# Reading a nanobody interface on a Cys-tRNA deacylase

A lone glutamate in a helix is the only acidic residue at this site, among neighbours that are mostly hydrophobic or small. It belongs to the Cys-tRNA(Pro)/Cys-tRNA(Cys) deacylase of Ketogulonicigenium vulgare, and the binder is a 122-residue nanobody. All structures and binding changes here are computed from modelled interfaces, not measured.

Target: MASTRGTLALSKAGISFSLHPYDYDPKAEHTGLAAAEALGLDPAIMLKTLMIEVDGKPACVAIPAGNSLSMKRAAAAFGAKQAAMMSVPKAEKLSGYHVGGIGPFGQMRPIRTVFEESAMSGPVIYINAGQRGLIMGIAPDDAARFLQAQIAPLVA

Starting nanobody: QVQLQESGGGLVQAGDSLRLSCTTSGSGFKYYIFGWFRQAPGEEREFGASILGKRGTNYADSVKGRFTISRDNAKNTVYLQMNSLKAEDTAVYYCAADLFPSIGDASSYKYWGQGTQVTVSS

Co-folded model of the target and the binder:
């Protein structure tokens, strides 16, 4: 059974989740879409985790893998004026995960997370568990409650 | 509120193939993870195969390469194609489903069918 800081944290909290290994393609341009294709899942409920900066402070957002982040909506969701993508080295340092395997659970630093509202109305979402080639399924309400995350419009 | 019904079991000879079906009723078929488990007399239920989505499959080592799990969302049906059957494959086969199971752990699945008998004679 694969284990990450995120899966350990969720297990310790008594939260149910499923784990799904897949063949990670390090050359894929869009890691989240590649994961959805590998598992044969609807991309609308396969979320990608993006590390961003809002007015220079770190933040985390989760949006459907087939969508693009609106920097304006991301800034608004955090009560900030501007948002920008975080550099890969900083994202890896702050999350404690490697790019292609970044998820919102069990990050090394306490970083606020917001989920895209259009993905959160069904019974399950899929998101990286904190390891390349490892996807977890979790109830949207459990994910948001565990992370104390807001749900807001984020996509373009 | 998912109900599962297996079919397709029977008596076959070693080396034969057999296809099991698991038909579901209720809503939400596309969101469920489905598993096939089997139980020989006097033994615990043993994991056979599972499927998430169309391609997220897992197999026990004892059946890998011989069994194939698949699903048809239009028919709300999960299949287990069993090839090169052996006497050791004799068991009652159960279909199981859950939103968040621990894949190989029978106790983590909420919904179960009644089972279908597969008997492989040598």
């Amino acid at each position: 059974m694969a284990s990450t800081r995120g899966t350990l944290a969720l297990s310790k909290a008594g939260i149910s989740f499923s784990l799904h290994p897949y063949d990670y393609d390090p050359k894929a341009e869009h890691t989240g879409l590649a994961a959805a294709e590998a598992l044969g899942l609807d991309p609308a409920i396969m979320l990608k985790t993006l590390m961003i900066e809002v007015d220079g402070k770190p933040a985390c957002v989760a949006i459907p893998a087939g969508n693009s982040l609106s920097m304006k909506r991301a800034a608004a969701a955090f009560g900030a004026k501007q948002a920008a993508m975080m550099s890969v080295p900083k994202a890896e340092k702050l999350s404690g995960y490697h790019v292609g395997g970044i998820g919102p659970f069990g990050q090394m630093r306490p970083i606020r997370t917001v989920f895209e509202e259009s993905a959160m109305s069904g019974p399950v979402i899929y998101i990286n568990a904190g390891q390349r080639g490892l996807i977890m399924g979790i109830a949207p309400d459990d994910a948001a409650r565990f992370l104390q995350a807001q749900i807001a419009p984020l996509v373009a | 509120q998912v109900q599962l019904q297996e079919s397709g079991g029977g008596l076959v000879q070693a080396g034969d193939s057999l296809r099991l079906s698991c038909t579901t009723s209720g809503s939400g078929f596309k969101y469920y993870i489905f598993g096939w488990f089997r139980q020989a007399p006097g033994e615990e239920r043993e994991f056979g195969a599972s499927i998430l989505g169309k391609r997220g499959t897992n197999y026990a080592d004892s059946v890998k390469g011989r069994f194939t799990i698949s699903r048809d969302n239009a028919k709300n049906t999960v299949y287990l194609q069993m090839n090169s059957l052996k006497a050791e494959d004799t068991a009652v086969y159960y279909c199981a489903a859950d939103l968040f199971p621990s894949i190989g752990d029978a106790s983590s699945y909420k919904y179960w069918g009644q089972g279908t008998q597969v008997t492989v004679s040598s």

Numbering runs sequentially along each chain, without an antibody scheme. Each candidate carries substitutions in the nanobody and is compared with the template, the best design so far.

## L52A and G53R

What happens when CDR2 trades a leucine for alanine and the next glycine for arginine? Predicted affinity decreases sharply, and the candidate cannot be placed reliably on the target. In the template, the binder's Leu52 rests against the target's His20, Leu41 and Tyr126, while Gly53 skims target residues Leu39 to Leu41. Lost hydrophobic packing, crowding by arginine, or both could be responsible.

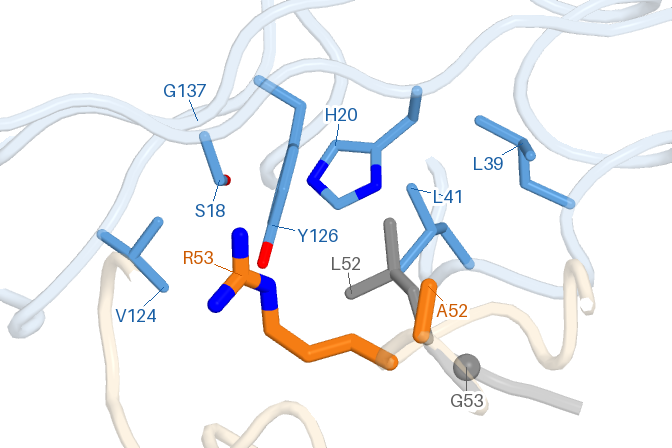
L52A and G53R laid onto the template's pose near the target's His20, Leu39, Leu41 and Tyr126, with old side chains gray, new ones orange and target residues blue. Only one of the repeated predictions is pictured each time, with dashes for its possible hydrogen bonds; a bond that most other predictions lack is treated as absent in the text.

## Y31F

Does removing a hydroxyl from CDR1 matter? Predicted affinity increases. The binder's Phe31 meets the same target residues as Tyr31: Ile45, Pro123 and Val124. The contacts therefore leave the gain unexplained, though a less polar ring may suit these three nonpolar partners. This candidate becomes the template.

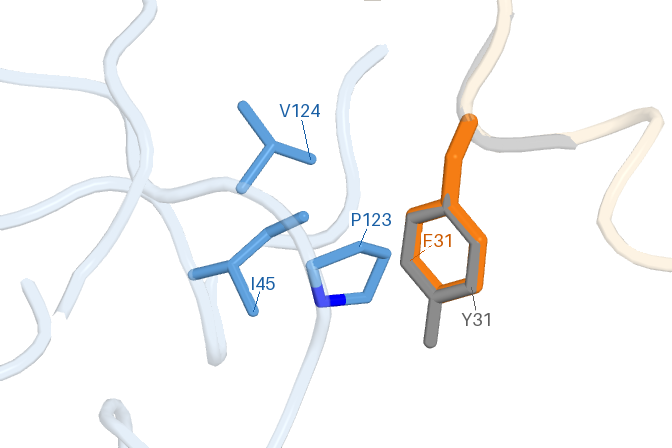
Y31F beside the target's Ile45, Pro123 and Val124.

## F31V

Can a small hydrophobic side chain stand in for that ring? The result is a large decrease in predicted affinity. Val31 keeps only the target's Val124, losing Ile45 and Pro123. Valine probably lacks the broad face needed to cover this patch, and Phe31 stays.

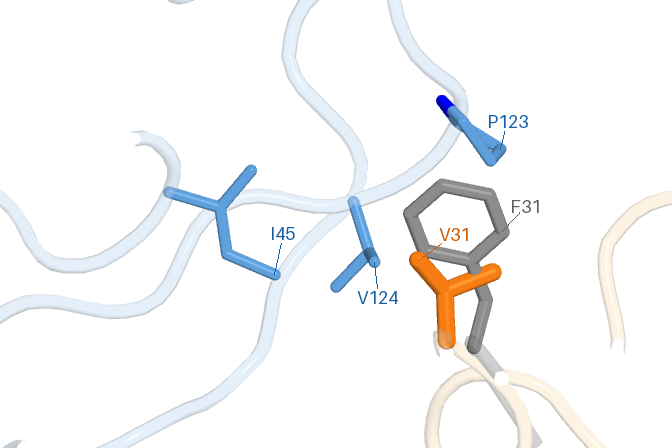
F31V with target residues Ile45, Pro123 and Val124.

## L52Q

How does a polar amide fare in place of the CDR2 leucine? Predicted affinity decreases steeply, with no trustworthy pose to inspect. Leu52 lies against the target's Leu41 and the rings of His20 and Tyr126, where an amide might give up water without finding hydrogen-bond partners. The template keeps leucine.

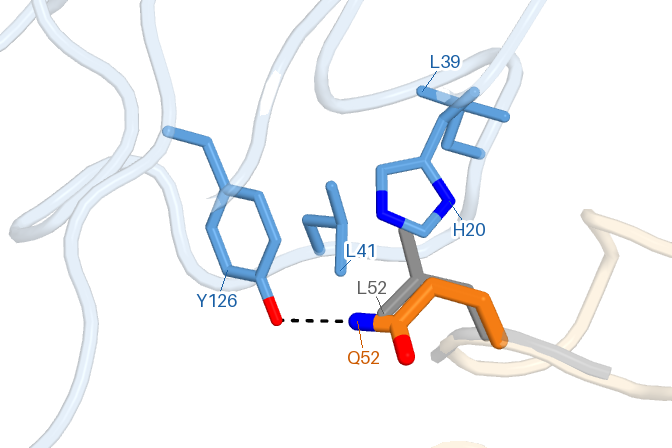
L52Q near the target's His20, Leu39, Leu41 and Tyr126.

## G53L

What does a leucine do at the neighbouring glycine position? It brings a large decrease in predicted affinity and leaves the binding pose uncertain. The binder's Gly53 only grazes the target's Leu39, Gly40 and Leu41, but light contact need not mean spare room. The loop may need glycine's small size or backbone freedom, which would also fit the earlier arginine candidate. Gly53 remains.

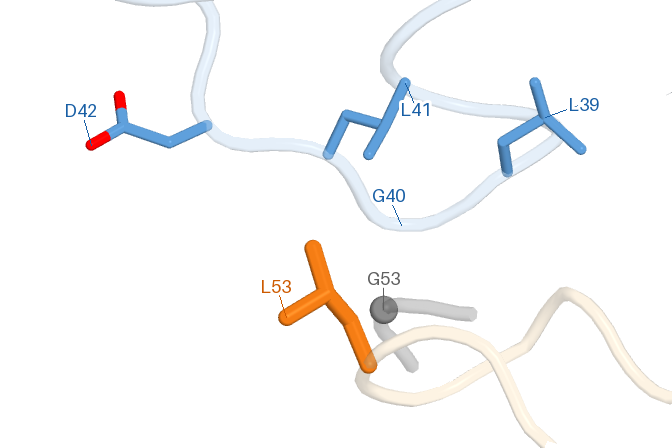
G53L alongside target residues Leu39, Gly40, Leu41 and Asp42.

## R55K

Are two positive side chains interchangeable in CDR2? With lysine, predicted affinity increases. Arg55 forms a salt bridge with the target's helical glutamate, Glu37, hydrogen-bonds to its backbone and lies against Glu37 and Leu39. Lys55 gives up that hydrogen bond but keeps the salt bridge and a backbone-to-backbone bond with Leu39, and its packing shifts to Ala38, Leu39 and Gly40.

The slimmer side chain may settle better along the end of the helix. The template now carries Phe31 and Lys55.

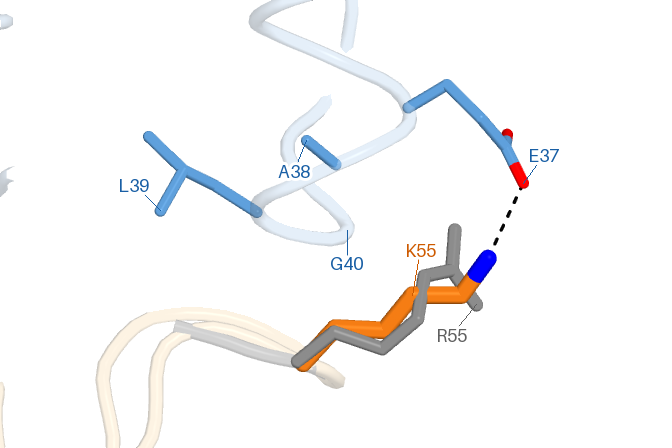
R55K beside the target's Glu37, Ala38, Leu39 and Gly40.

## L99T

What follows from putting threonine in place of a CDR3 leucine? Predicted affinity decreases greatly. The binder's Leu99 just brushes the target's Ser18 and Pro123, and Thr99 has similarly faint contact with Pro123, Val124 and Tyr126. Next door, the binder's Phe100 loses the target's Gly137. Threonine branches close to the backbone and may reshape the loop, so Leu99 is retained.

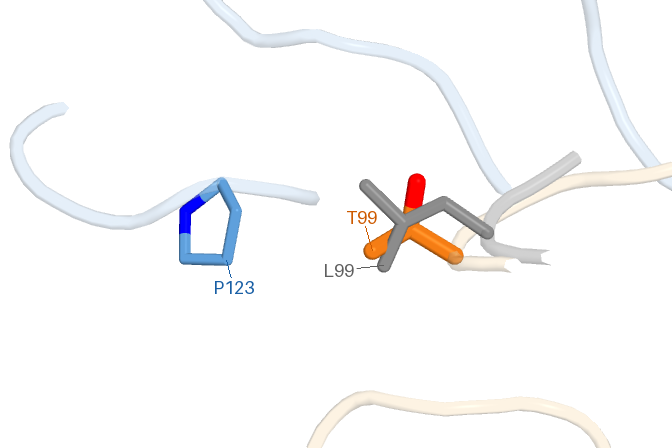
L99T next to the target's Pro123.

## L52E

How is a negative charge received at binder position 52? Here predicted affinity decreases heavily, and no dependable pose emerges. A carboxylate is costly to shield from water, a likely problem where leucine meets the target's His20, Leu41 and Tyr126. As with glutamine, polarity appears ill suited to this spot, and the template is unchanged.

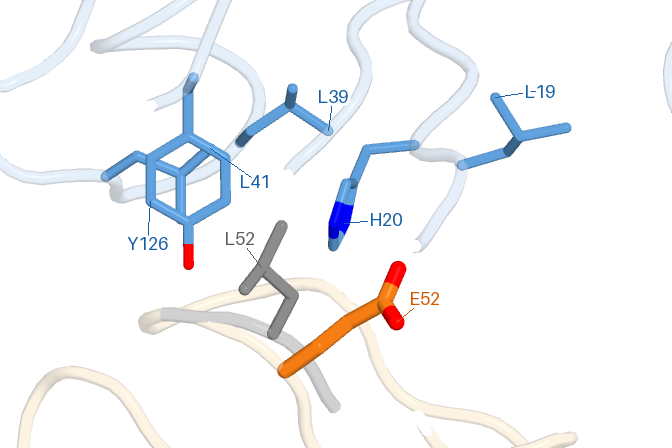
L52E among target residues Leu19, His20, Leu39, Leu41 and Tyr126.

## F100M and P101Y

What if two adjacent CDR3 residues change together? A large decrease in predicted affinity follows, and the candidate's placement is unresolved. In the template, Phe100 spreads over the target's Ser16, Phe17, Val124, Gly137, Ile138 and Ala139, while the binder's Pro101 lightly touches Phe17 and Ser18. Methionine is more flexible than phenylalanine, and removing proline frees the backbone. Either could unsettle the loop, and neither is kept.

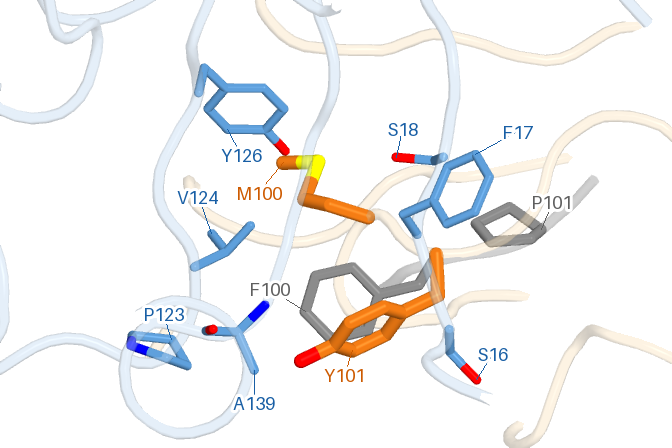
F100M and P101Y near the target's Ser16, Phe17, Ser18, Val124 and Ala139.

## L52Y and I103V

How does a larger CDR2 residue combine with a smaller one in CDR3? Predicted affinity decreases by a wide margin, without a credible pose. Tyrosine could overfill the space Leu52 occupies by the target's His20, Leu41 and Tyr126. The binder's Ile103 has only glancing contact with the target's Leu19 and His20, but its share of the loss cannot be separated out. Both substitutions are dropped.

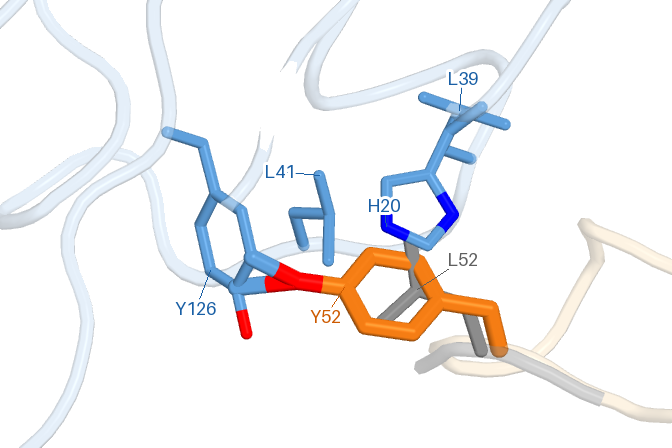
L52Y with the target's His20, Leu39, Leu41 and Tyr126.

## F31H

Can a smaller, polar ring serve in CDR1? Predicted affinity is essentially unchanged. His31 retains the target's Pro123 and Val124 but no longer reaches Ile45, so that contact seems dispensable. Set beside valine, histidine suggests that a flat ring matters more than hydrophobicity alone. With no clear gain, Phe31 stays in the template.

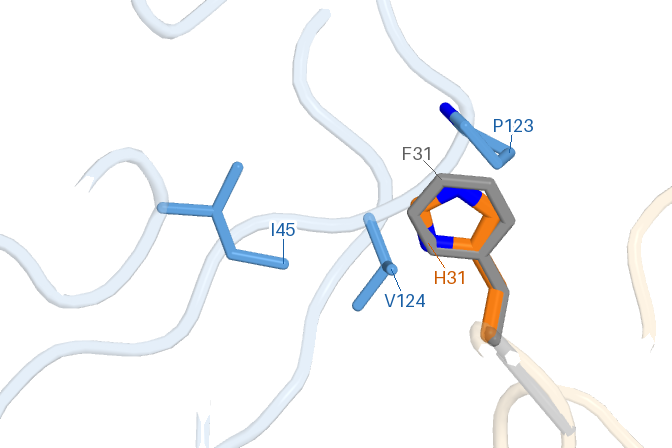
F31H beside target residues Ile45, Pro123 and Val124.

## F100H

What does the same exchange do in CDR3? Predicted affinity holds about level. His100 still lies against the target's Ser16, Phe17, Ile138 and Ala139, losing Val124 and Gly137 but adding a hydrogen bond to Ser16. Elsewhere, the binder's Lys55 gains a hydrogen bond to the backbone of the target's Glu37, and Leu99 settles against the target's Pro123. These gains may offset the lost packing. The template keeps Phe100.

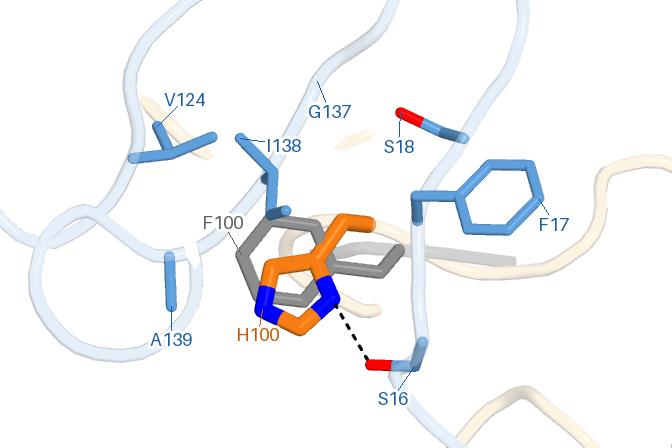
F100H near the target's Ser16, Phe17, Val124, Gly137, Ile138 and Ala139.

## F31L

How does leucine compare with phenylalanine in CDR1? It produces a large decrease in predicted affinity. Of the target's Ile45, Pro123 and Val124, Leu31 holds only Pro123. Both aliphatic replacements fail to span Pro123 and Val124 together, as even histidine does, which strengthens the case for a ring. Phe31 remains.

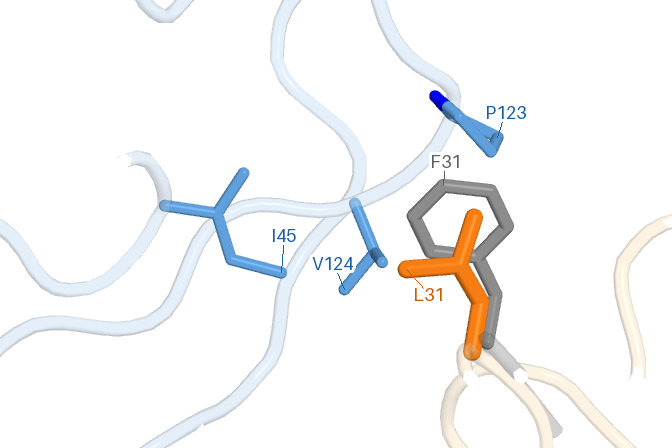
F31L with the target's Ile45, Pro123 and Val124.

## G56Y

What is the effect of adding a ring at another CDR2 glycine? Predicted affinity decreases. Tyr56 lies against the target's His20, Pro21 and Leu39 and hydrogen-bonds to the backbone of Pro21, but the backbone bond from Gly56 to Leu39 is gone. The binder's Lys55 also loses its backbone bond and packing with Leu39, though it gains a hydrogen bond to the target's Glu37 backbone. The binder's Ile33 parts from His20.

The ring seems to win its contacts by displacing the loop from Leu39, so glycine is kept.

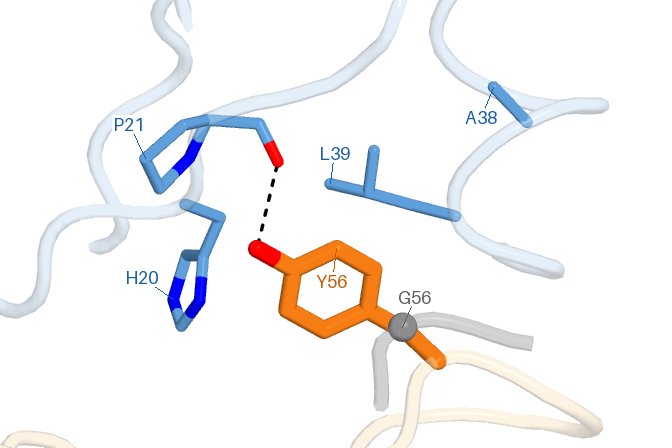
G56Y beside target residues His20, Pro21, Ala38 and Leu39.

## K55V

What happens when the lysine becomes short and uncharged? Predicted affinity decreases sharply. Val55 touches only the target's Leu39, giving up the Glu37 salt bridge and the packing on Ala38 and Gly40. Binder positions 55 and 56 both lose their backbone bonds to Leu39. A long, positive side chain, whether lysine or arginine, probably helps anchor the loop. Lys55 stays.

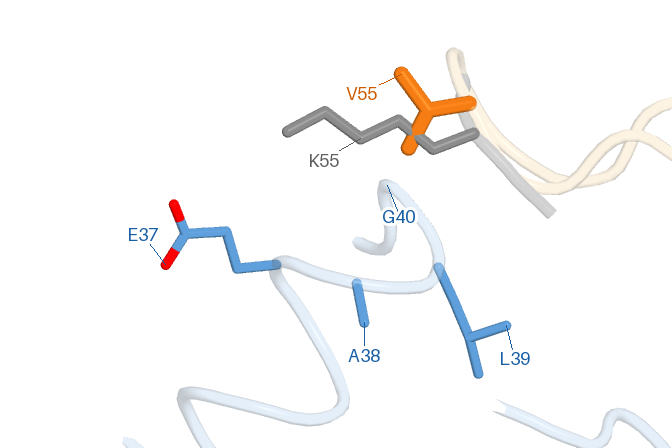
K55V near the target's Glu37, Ala38, Leu39 and Gly40.

## F31V with Lys55 present

Does valine in CDR1 behave differently now that the template carries Lys55? Once more, the decrease in predicted affinity is large. Val31 merely skims the target's Pro123, Val124 and Tyr126. The binder's Leu99 gains contact with Pro123, while Phe100 loses the target's Gly137. The preference for a ring appears in both backgrounds, and the template stands.

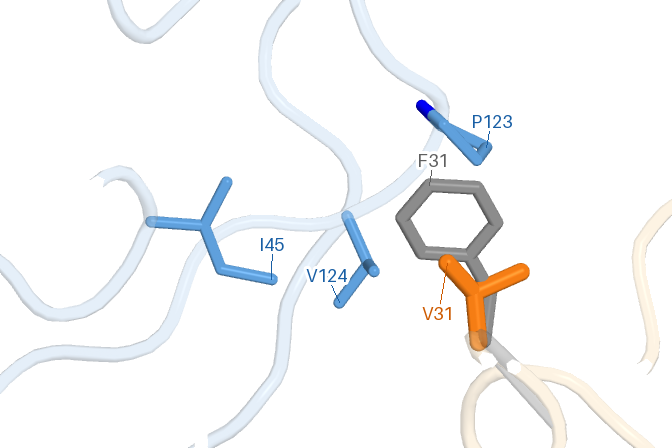
F31V alongside the target's Ile45, Pro123 and Val124.

## L99I

Does swapping a CDR3 leucine for its isomer make a difference? Predicted affinity decreases greatly. Yet Ile99 sits against the target's Pro123 and Val124, where Leu99 makes only faint contact with Ser18 and Pro123, so the contacts do not explain the loss. Isoleucine shares threonine's branch near the backbone, which may disfavor the loop's shape. Leucine is retained.

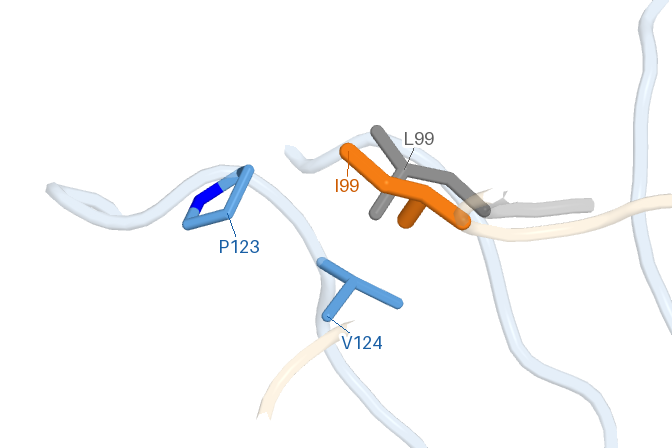
L99I next to target residues Pro123 and Val124.

## F31W and F100T

What comes of enlarging the CDR1 ring while removing one from CDR3? Predicted affinity increases. Trp31 keeps the target's Ile45, Pro123 and Val124 and extends to Gly122. Thr100 holds the target's Phe17, Gly137 and Ile138 but releases Ser16, Val124 and Ala139, and the binder's Leu99 now rests on Pro123.

Tryptophan fits the pattern of rings at position 31, but neither substitution is tested alone, so the gain belongs to the pair. Both are carried forward.

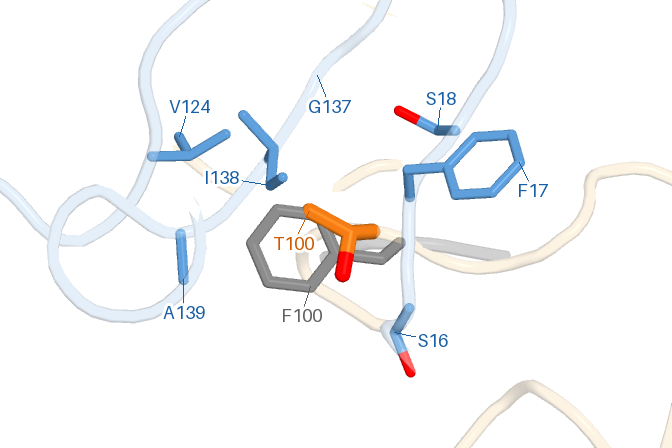
F100T near the target's Ser16, Phe17, Val124, Gly137, Ile138 and Ala139.

## The resulting design

The best design overall differs from the start by Y31W, R55K and F100T. Its predicted affinity is far higher, and its interface is modelled with confidence.

Final nanobody: QVQLQESGGGLVQAGDSLRLSCTTSGSGFKWYIFGWFRQAPGEEREFGASILGKKGTNYADSVKGRFTISRDNAKNTVYLQMNSLKAEDTAVYYCAADLTPSIGDASSYKYWGQGTQVTVSS

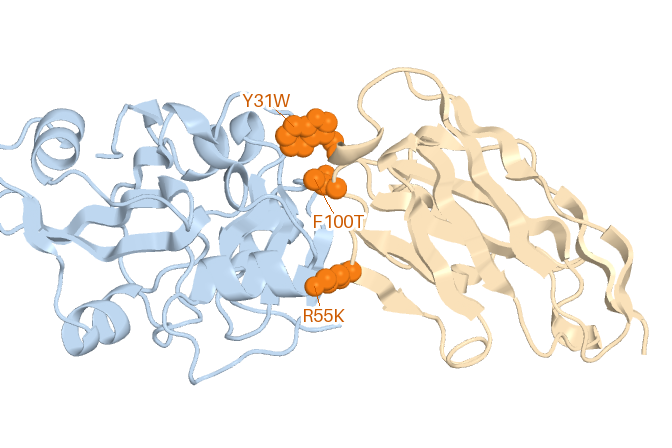
The whole final complex, with the target pale blue, the binder pale orange and side chains that differ from the start as orange spheres.

## What this target wants from a binder

In CDR1, the predictions favor an aromatic ring at binder position 31, covering the target's Pro123 and Val124. Phenylalanine improves on tyrosine, histidine roughly matches phenylalanine, and tryptophan does well together with Thr100. Valine and leucine are best avoided. The binder's Ile33 touches the target's His20, but its alternatives are untested.

In CDR2, they favor Leu52 against the target's His20, Leu41 and Tyr126, with glutamine and glutamate strongly disfavored. Position 55 calls for a long, positive side chain to meet the target's Glu37, preferably lysine. Glycines at 53 and 56 are preferred to bulky residues, probably because they let the backbone of binder residues 54 to 56 hydrogen-bond to the target's Leu39 and Gly40.

In CDR3, the predictions favor leucine at 99 over threonine or isoleucine. Position 100, facing the target's Phe17 and Ile138, is more tolerant, accepting phenylalanine, histidine or, alongside Trp31, threonine. Extra contacts alone are a poor guide: both Tyr56 and Ile99 add some while predicted affinity decreases.